Researcher: The target is the 4-vinyl reductase 4VR domain-containing protein from Sandaracinus amylolyticus.

Target sequence: MGSAVRKALKRDLSPAQHARLLEEGSPDVARILRERFVATQWYPVAGIEELISRPAQMLGRDPLDYARSLGGSVVSEAAGTVGRTVMSLFATPQRVAKHFDSIWQQAYDSGHVEGAYDEARGVLVVERSDWAGHGPLLCMTLLGTILAISDGMNGHRVAAATRTACISEGAPRCRFELRYAPK

Starting minibinder: SEPPFTAAEIQVARLVLAIFDKHNDAERLRAIRAKSPPGTSPAQLEERLAELKRAVEAYRARYERSLQ

Modeller: All structures and binding effects discussed here are predicted by computation, and none is measured.

Researcher: The first mutant combines Arg14Pro and Lys35Gln. In the starting binder, Arg14 on helix 1 rests against target Ile103, and Lys35 on helix 2 meets target Leu89 and Asn154. What happens?

Modeller: The pair is predicted to be harmful, so the start remains the running best. Gln35 keeps target Leu89 and hydrogen bonds to Ser88, while Pro14 meets target Gln106. However, binder Phe5, Ala7 and Gln11 lose contacts. A mid-helix proline may disturb the backbone, though the two replacements cannot be judged separately.

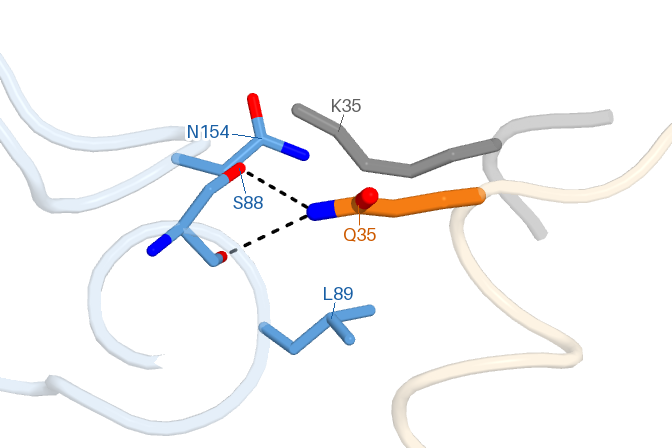
Lys35Gln is shown with the old side chain in gray, the new one in orange, and target Ser88, Leu89 and Asn154 in blue. These views use one predicted model apiece and draw its polar contacts as dashes; only those that persist from model to model count as bonds in the text.

Researcher: What about Ala7Glu with Leu15Ile, both on helix 1? Ala7 touches target Ala39, and Leu15 sits among target Met87, Ile103 and Ile149.

Modeller: This mutant is predicted to be harmful and is dropped. Glu7 still touches target Ala39, but Ile15 retains only Ile103. Isoleucine branches closer to the backbone and may fit this hydrophobic pocket less well than leucine, although the glutamate could share the blame.

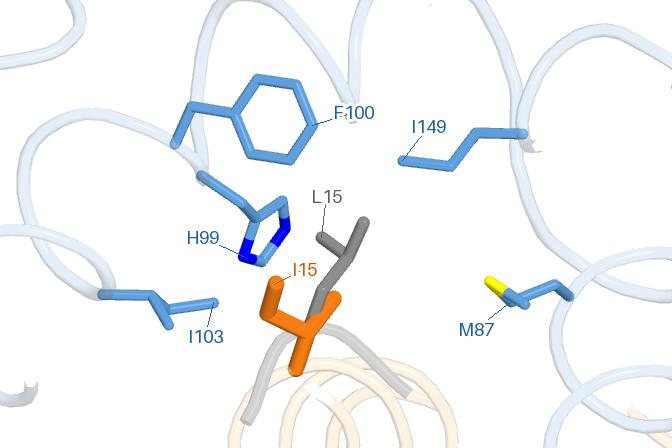
Leu15Ile is shown with target Met87, Ile103 and Ile149.

Researcher: Glu9, on helix 1, hydrogen bonds to target Ser3, touches Ala78 and lies near the like charge of target Glu77. How does Glu9Met fare?

Modeller: It is predicted to be helpful, and this mutant becomes the running best. Met9 gives up the hydrogen bond and lies against target Glu77 and Ala78, while binder Ala18 gains contact with target His99. The likely benefit is that an uncharged, flexible side chain can settle where a negative one is repelled.

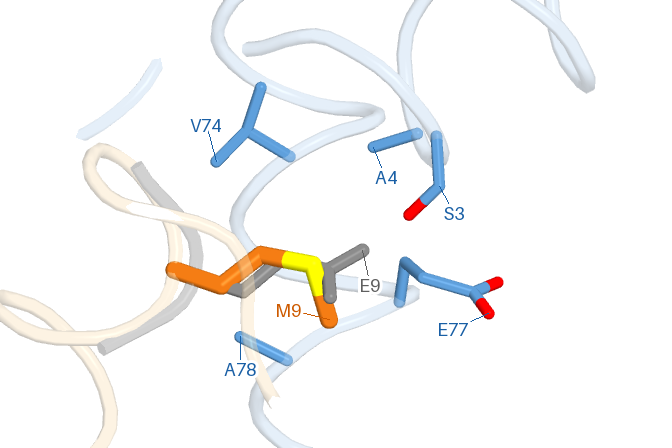
Glu9Met is shown with target Ser3, Glu77 and Ala78.

Researcher: With Met9 carried forward, what does Gln11Pro do? Gln11 is on helix 1, against target Trp104.

Modeller: The replacement is predicted to be harmless, with no real gain, so the running best stands. Pro11 touches target Trp104 and Ala107. Its ring may suit this nonpolar surface, and proline is generally easier to accommodate near the beginning of a helix.

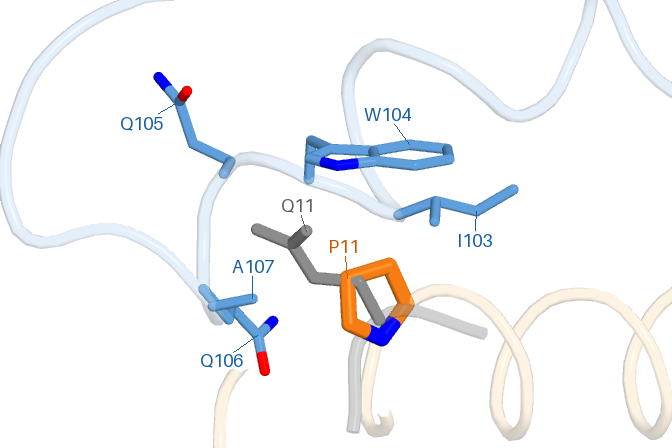
Gln11Pro is shown with target Trp104 and Ala107.

Researcher: In the running best, Ala8 on helix 1 touches target Met1. What about Ala8Phe?

Modeller: That is predicted to be harmful, and alanine stays. Phe8 reaches target Val74, Val75 and Ala78 as well as Met1. Yet binder Phe5 loses target Ala78, Met9 loses target Glu77, and binder Tyr59 loses its hydrogen bond to the Ala78 backbone. The ring seems to win its contacts by crowding out those of other binder residues.

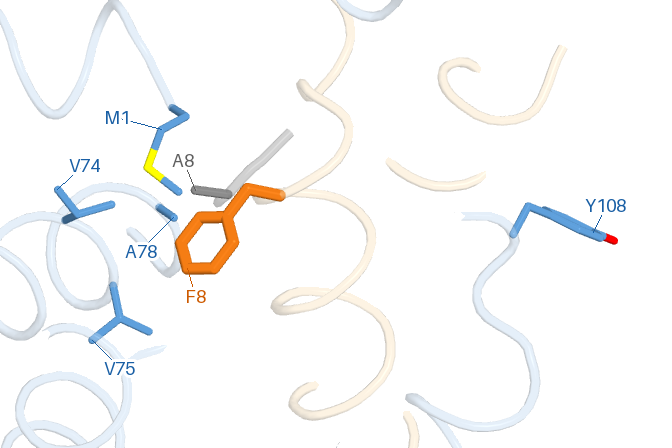
Ala8Phe is shown with target Met1, Val74, Val75 and Ala78.

Researcher: Next comes Arg14Lys with His23Phe. Arg14 meets target Ile103, and His23, in the loop after helix 1, lies against target Phe90 and Arg95.

Modeller: Together they are predicted to be harmless, but without an advantage neither is kept. Lys14 holds on to target Ile103 and hydrogen bonds to the Ser102 backbone, and Phe23 has the same partners as the histidine. Keeping a positive charge at one site and a flat ring at the other probably preserves the fit.

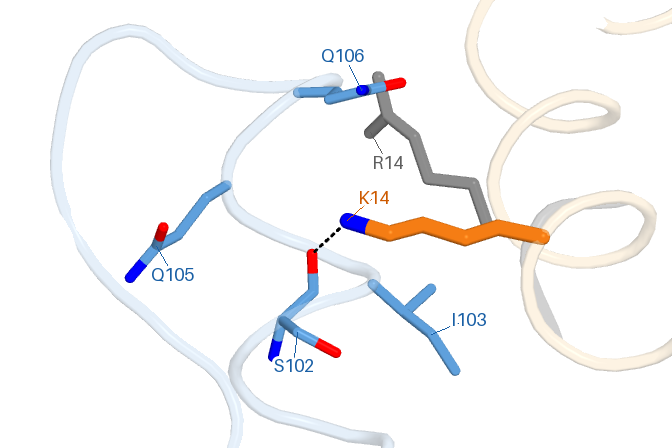
Arg14Lys is shown with target Ser102 and Ile103.

Researcher: Ala18 on helix 1 contacts target His99 and Ile103. How does Ala18Ser compare?

Modeller: It comes out about level, so it is predicted to be harmless and is not adopted. Ser18 only grazes target Ile103, and binder Leu15 loses that residue. Meanwhile binder Val16 gains target Met87 and binder Ile19 gains target Ala91, so small losses and gains may cancel.

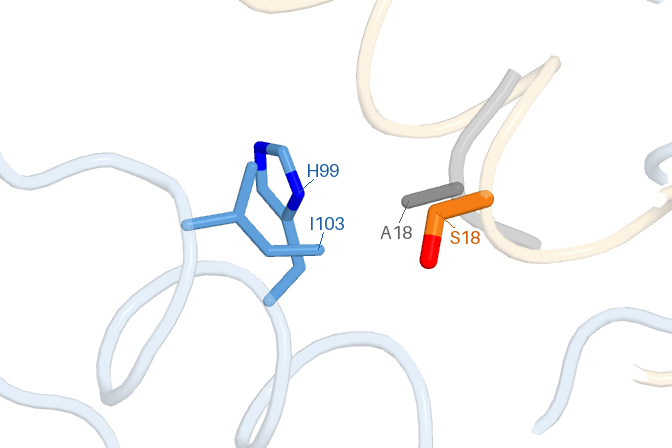
Ala18Ser is shown with target His99 and Ile103.

Researcher: And Ile19Ser, one position along? The isoleucine touches target Val86, Phe90 and His99.

Modeller: Here serine is predicted to be harmful, so Ile19 stays. Ser19 makes only faint contact with target Val86, Met87 and Phe90, and binder Ala18 and His23 also lose contacts. A small polar side chain probably leaves this hydrophobic patch poorly covered.

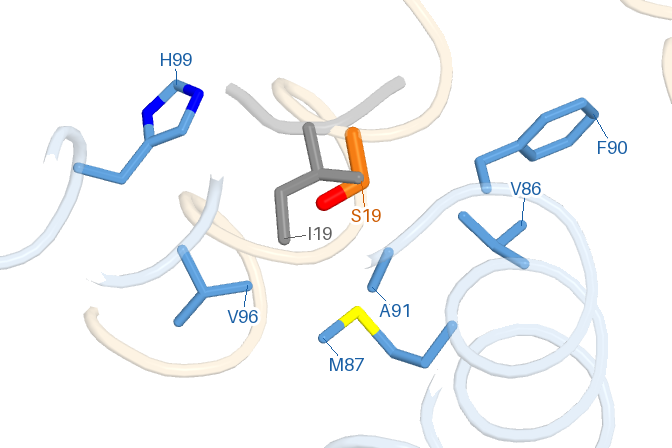
Ile19Ser is shown with target Val86, Met87, Phe90 and His99.

Researcher: Phe20, also on helix 1, leans on target Val86 and Phe90. What is the effect of Phe20Val?

Modeller: It is predicted to be harmless, leaving the running best unchanged. Val20 keeps target Val86 but no longer reaches Phe90. A smaller hydrophobic residue appears sufficient, perhaps because other binder side chains also cover that target ring.

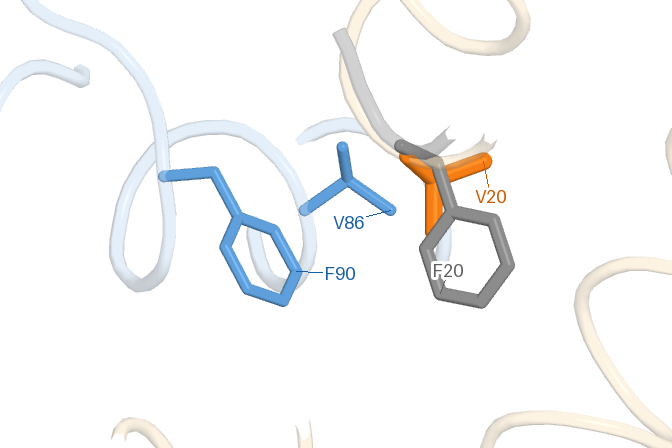
Phe20Val is shown with target Val86 and Phe90.

Researcher: Consider Phe5Ala with Leu52Arg. Phe5, in the loop before helix 1, touches target Ala78. Leu52, on helix 3, just brushes target Thr85, Val86 and Leu89.

Modeller: This combination is predicted to be very harmful and is discarded. Ala5 scarcely reaches target Val5 and Val74, Arg52 lies against target Thr85, and binder Met9, Leu15 and Ala18 all lose contacts. Removing the ring may loosen helix 1, or arginine may sit badly beside a largely nonpolar surface. Either or both could be responsible.

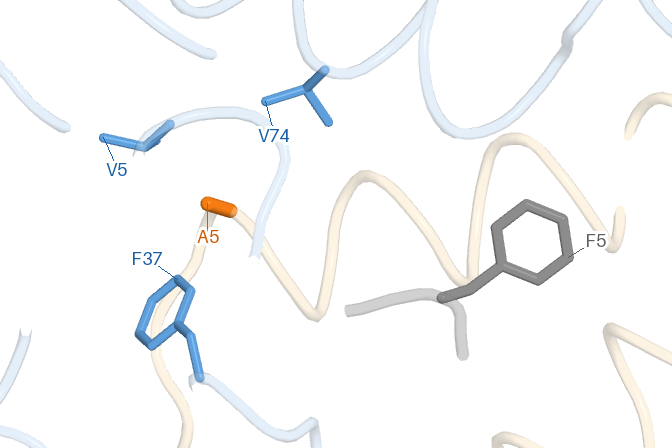
Phe5Ala is shown with target Val5, Phe37 and Val74, with the old binder overlaid on the new pose.

Researcher: What about Ala7Val alone, where the alanine touches target Ala39?

Modeller: Valine is predicted to be harmless there, and it is not carried forward. It keeps target Ala39 and adds Phe37. Extra contact with this target loop seems to count for little.

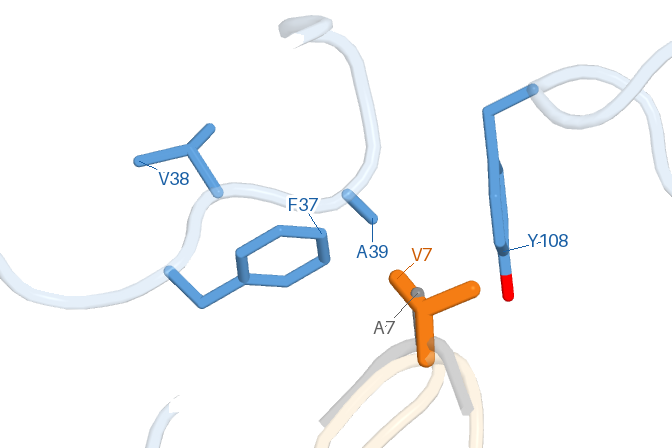
Ala7Val is shown with target Phe37 and Ala39.

Researcher: Another mutant pairs Thr6Val with Arg14Tyr. Thr6, just before helix 1, hydrogen bonds to the backbone of target Met1 and touches Ser3. Arg14 meets target Ile103.

Modeller: The pair is predicted to be harmful, and the running best holds. Val6 touches target Met1 and Phe37 without the hydrogen bond, and Tyr14 spreads over target Ser102, Ile103 and Gln106. The binder shifts on the target, and its Phe5, Gln11 and Ala18 lose target Ala78, Trp104 and His99, respectively. The missing threonine hydroxyl or the bulky new ring could drive that movement.

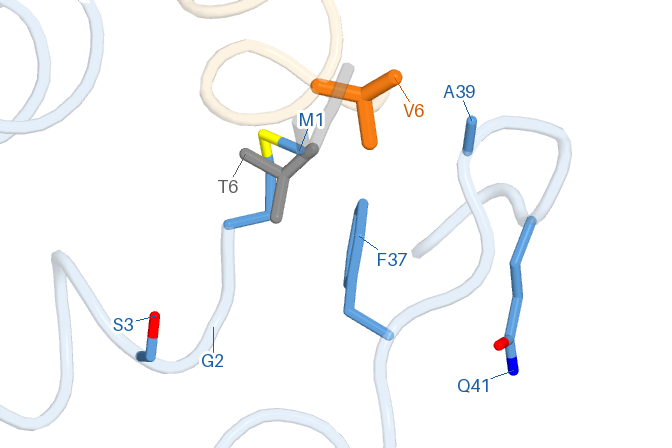
Thr6Val is shown with target Met1, Ser3 and Phe37.

Researcher: How do Val12Lys and Leu15Ile do together? On helix 1, Val12 sits against target Val75 and Ala78, and Leu15 against target Met87, Ile103 and Ile149.

Modeller: They are predicted to be severely harmful, and neither is kept. Lys12 retains only target Ala78 and Ile15 only target Ile103, while binder Phe5, Met9 and Gln11 lose contacts. A charge at a nonpolar site plausibly compounds a poorly filled pocket. Both mutants containing Leu15Ile fare worse, but neither isolates it.

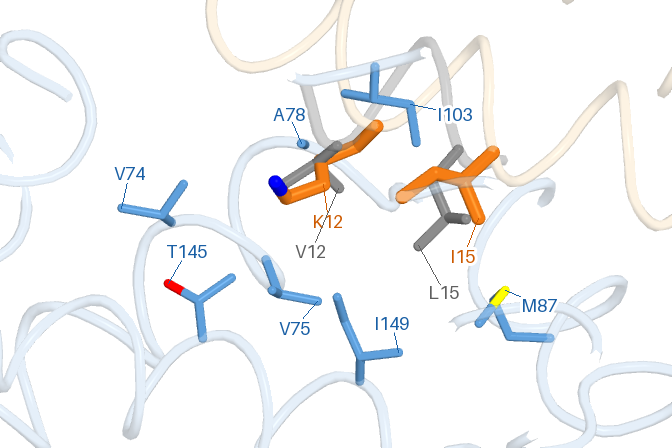
Val12Lys and Leu15Ile are shown with target Val75, Ala78, Met87, Ile103 and Ile149.

Researcher: What of Ala7Leu with Lys22Arg? They lie at opposite ends of helix 1, with Ala7 on target Ala39 and Lys22 on target His99.

Modeller: This mutant is predicted to be harmless and does not displace the running best. Both new side chains keep the old partners, and Arg22 also comes near the like charge of target Lys98. One site stays nonpolar and the other positive, which may be why little changes.

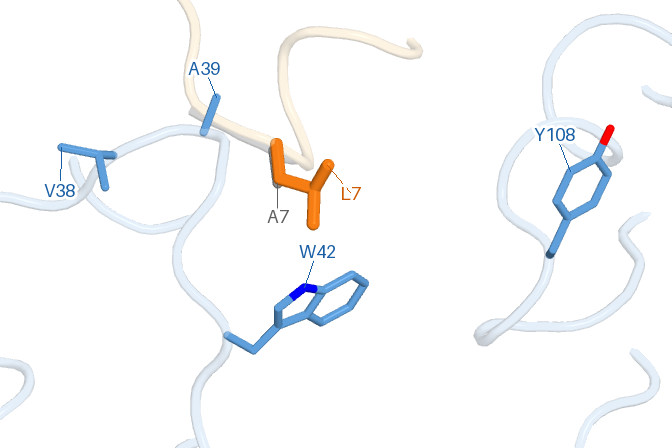
Ala7Leu is shown with target Val38 and Ala39.

Researcher: Tyr59, on helix 3, hydrogen bonds to the backbone of target Ala78 and touches Val82. What does Tyr59Met do?

Modeller: It is predicted to be harmful, so tyrosine remains. Met59 touches target Ala79 instead, and binder Ala55 picks up target Val82. Methionine has neither the hydroxyl nor the rigid ring that positions it, so the lost hydrogen bond is a likely cause.

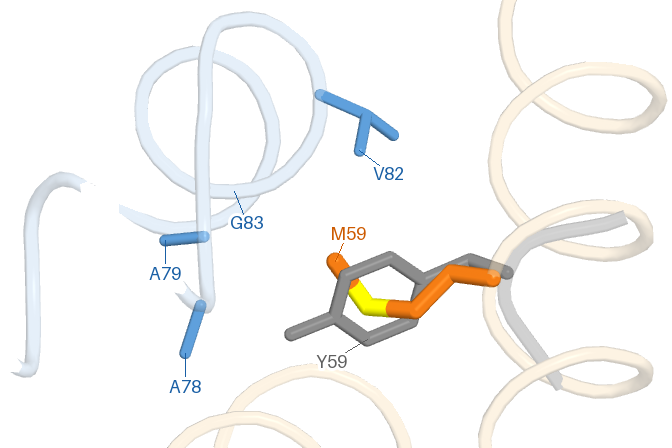
Tyr59Met is shown with target Ala78, Ala79 and Val82.

Researcher: And Arg14Gln with Lys22Asp? Arg14 touches target Ile103, and Lys22 touches target His99.

Modeller: The combination is predicted to be helpful and becomes the running best. Gln14 keeps target Ile103. Asp22 forms salt bridges with target Arg95 and Lys98 and a hydrogen bond to His99. Binder Gln11 gains target Ile103 and Ala107, and binder Ile19 trades target Val86 for Ala91. Matching a positive patch with a negative charge is the most evident explanation, though Gln14 may contribute too.

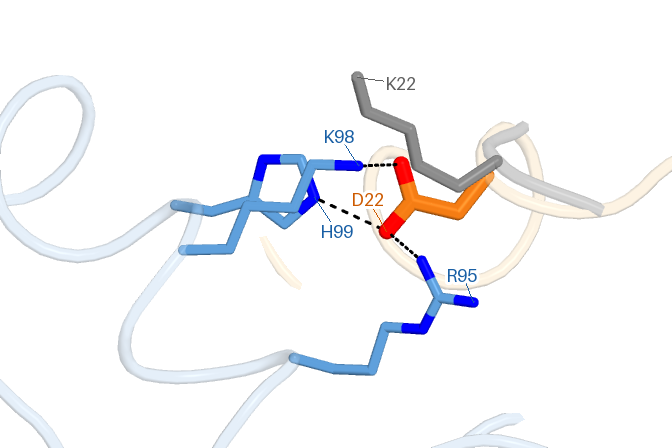
Lys22Asp is shown with target Arg95, Lys98 and His99.

Researcher: Which design is best overall?

Modeller: The one carrying Glu9Met, Arg14Gln and Lys22Asp. It is predicted to be far better than the start, and its interface is modelled with confidence.

Final sequence: SEPPFTAAMIQVAQLVLAIFDDHNDAERLRAIRAKSPPGTSPAQLEERLAELKRAVEAYRARYERSLQ

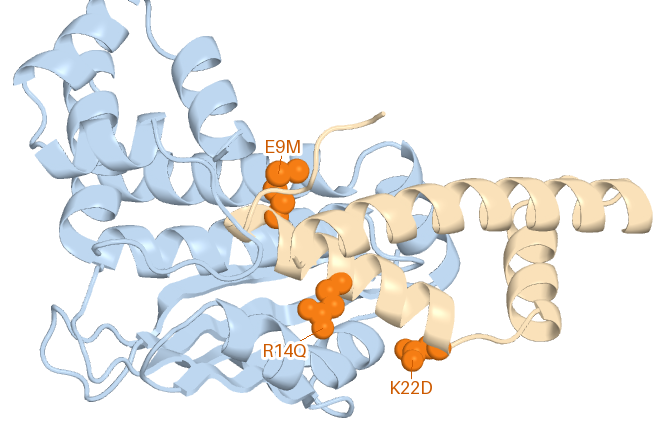
The final complex is shown with the target in pale blue, the binder in pale orange, and the Glu9Met, Arg14Gln and Lys22Asp side chains as orange spheres.

Researcher: What does this target want from a binder?

Modeller: The predictions favor a helix with a hydrophobic face. Binder Val12 covers target Val75 and Ala78, Leu15 reaches target Ile103 and Ile149, and Val16, Ile19 and Phe20 line the target surface around Val86, Met87 and Phe90. Binder Phe5 and the hydrogen-bonding Tyr59 both meet target Ala78, while helix 2 covers target Leu89 and Phe90.

Around that face, they favor side chains that respect the target's charges: uncharged methionine at binder position 9, beside target Glu77, and aspartate at 22, facing target Arg95 and Lys98, the latter seen only together with Gln14. There is latitude for valine or leucine at binder position 7, proline at 11, serine at 18 and valine at 20.

They disfavor a bulky ring at binder position 8, a small polar residue at 19 and giving up the tyrosine at 59. Paired replacements also suggest, less certainly, avoiding alanine at 5, valine at 6, lysine at 12, proline or tyrosine at 14, isoleucine at 15 and arginine at 52. A new contact is best weighed against the existing ones it displaces.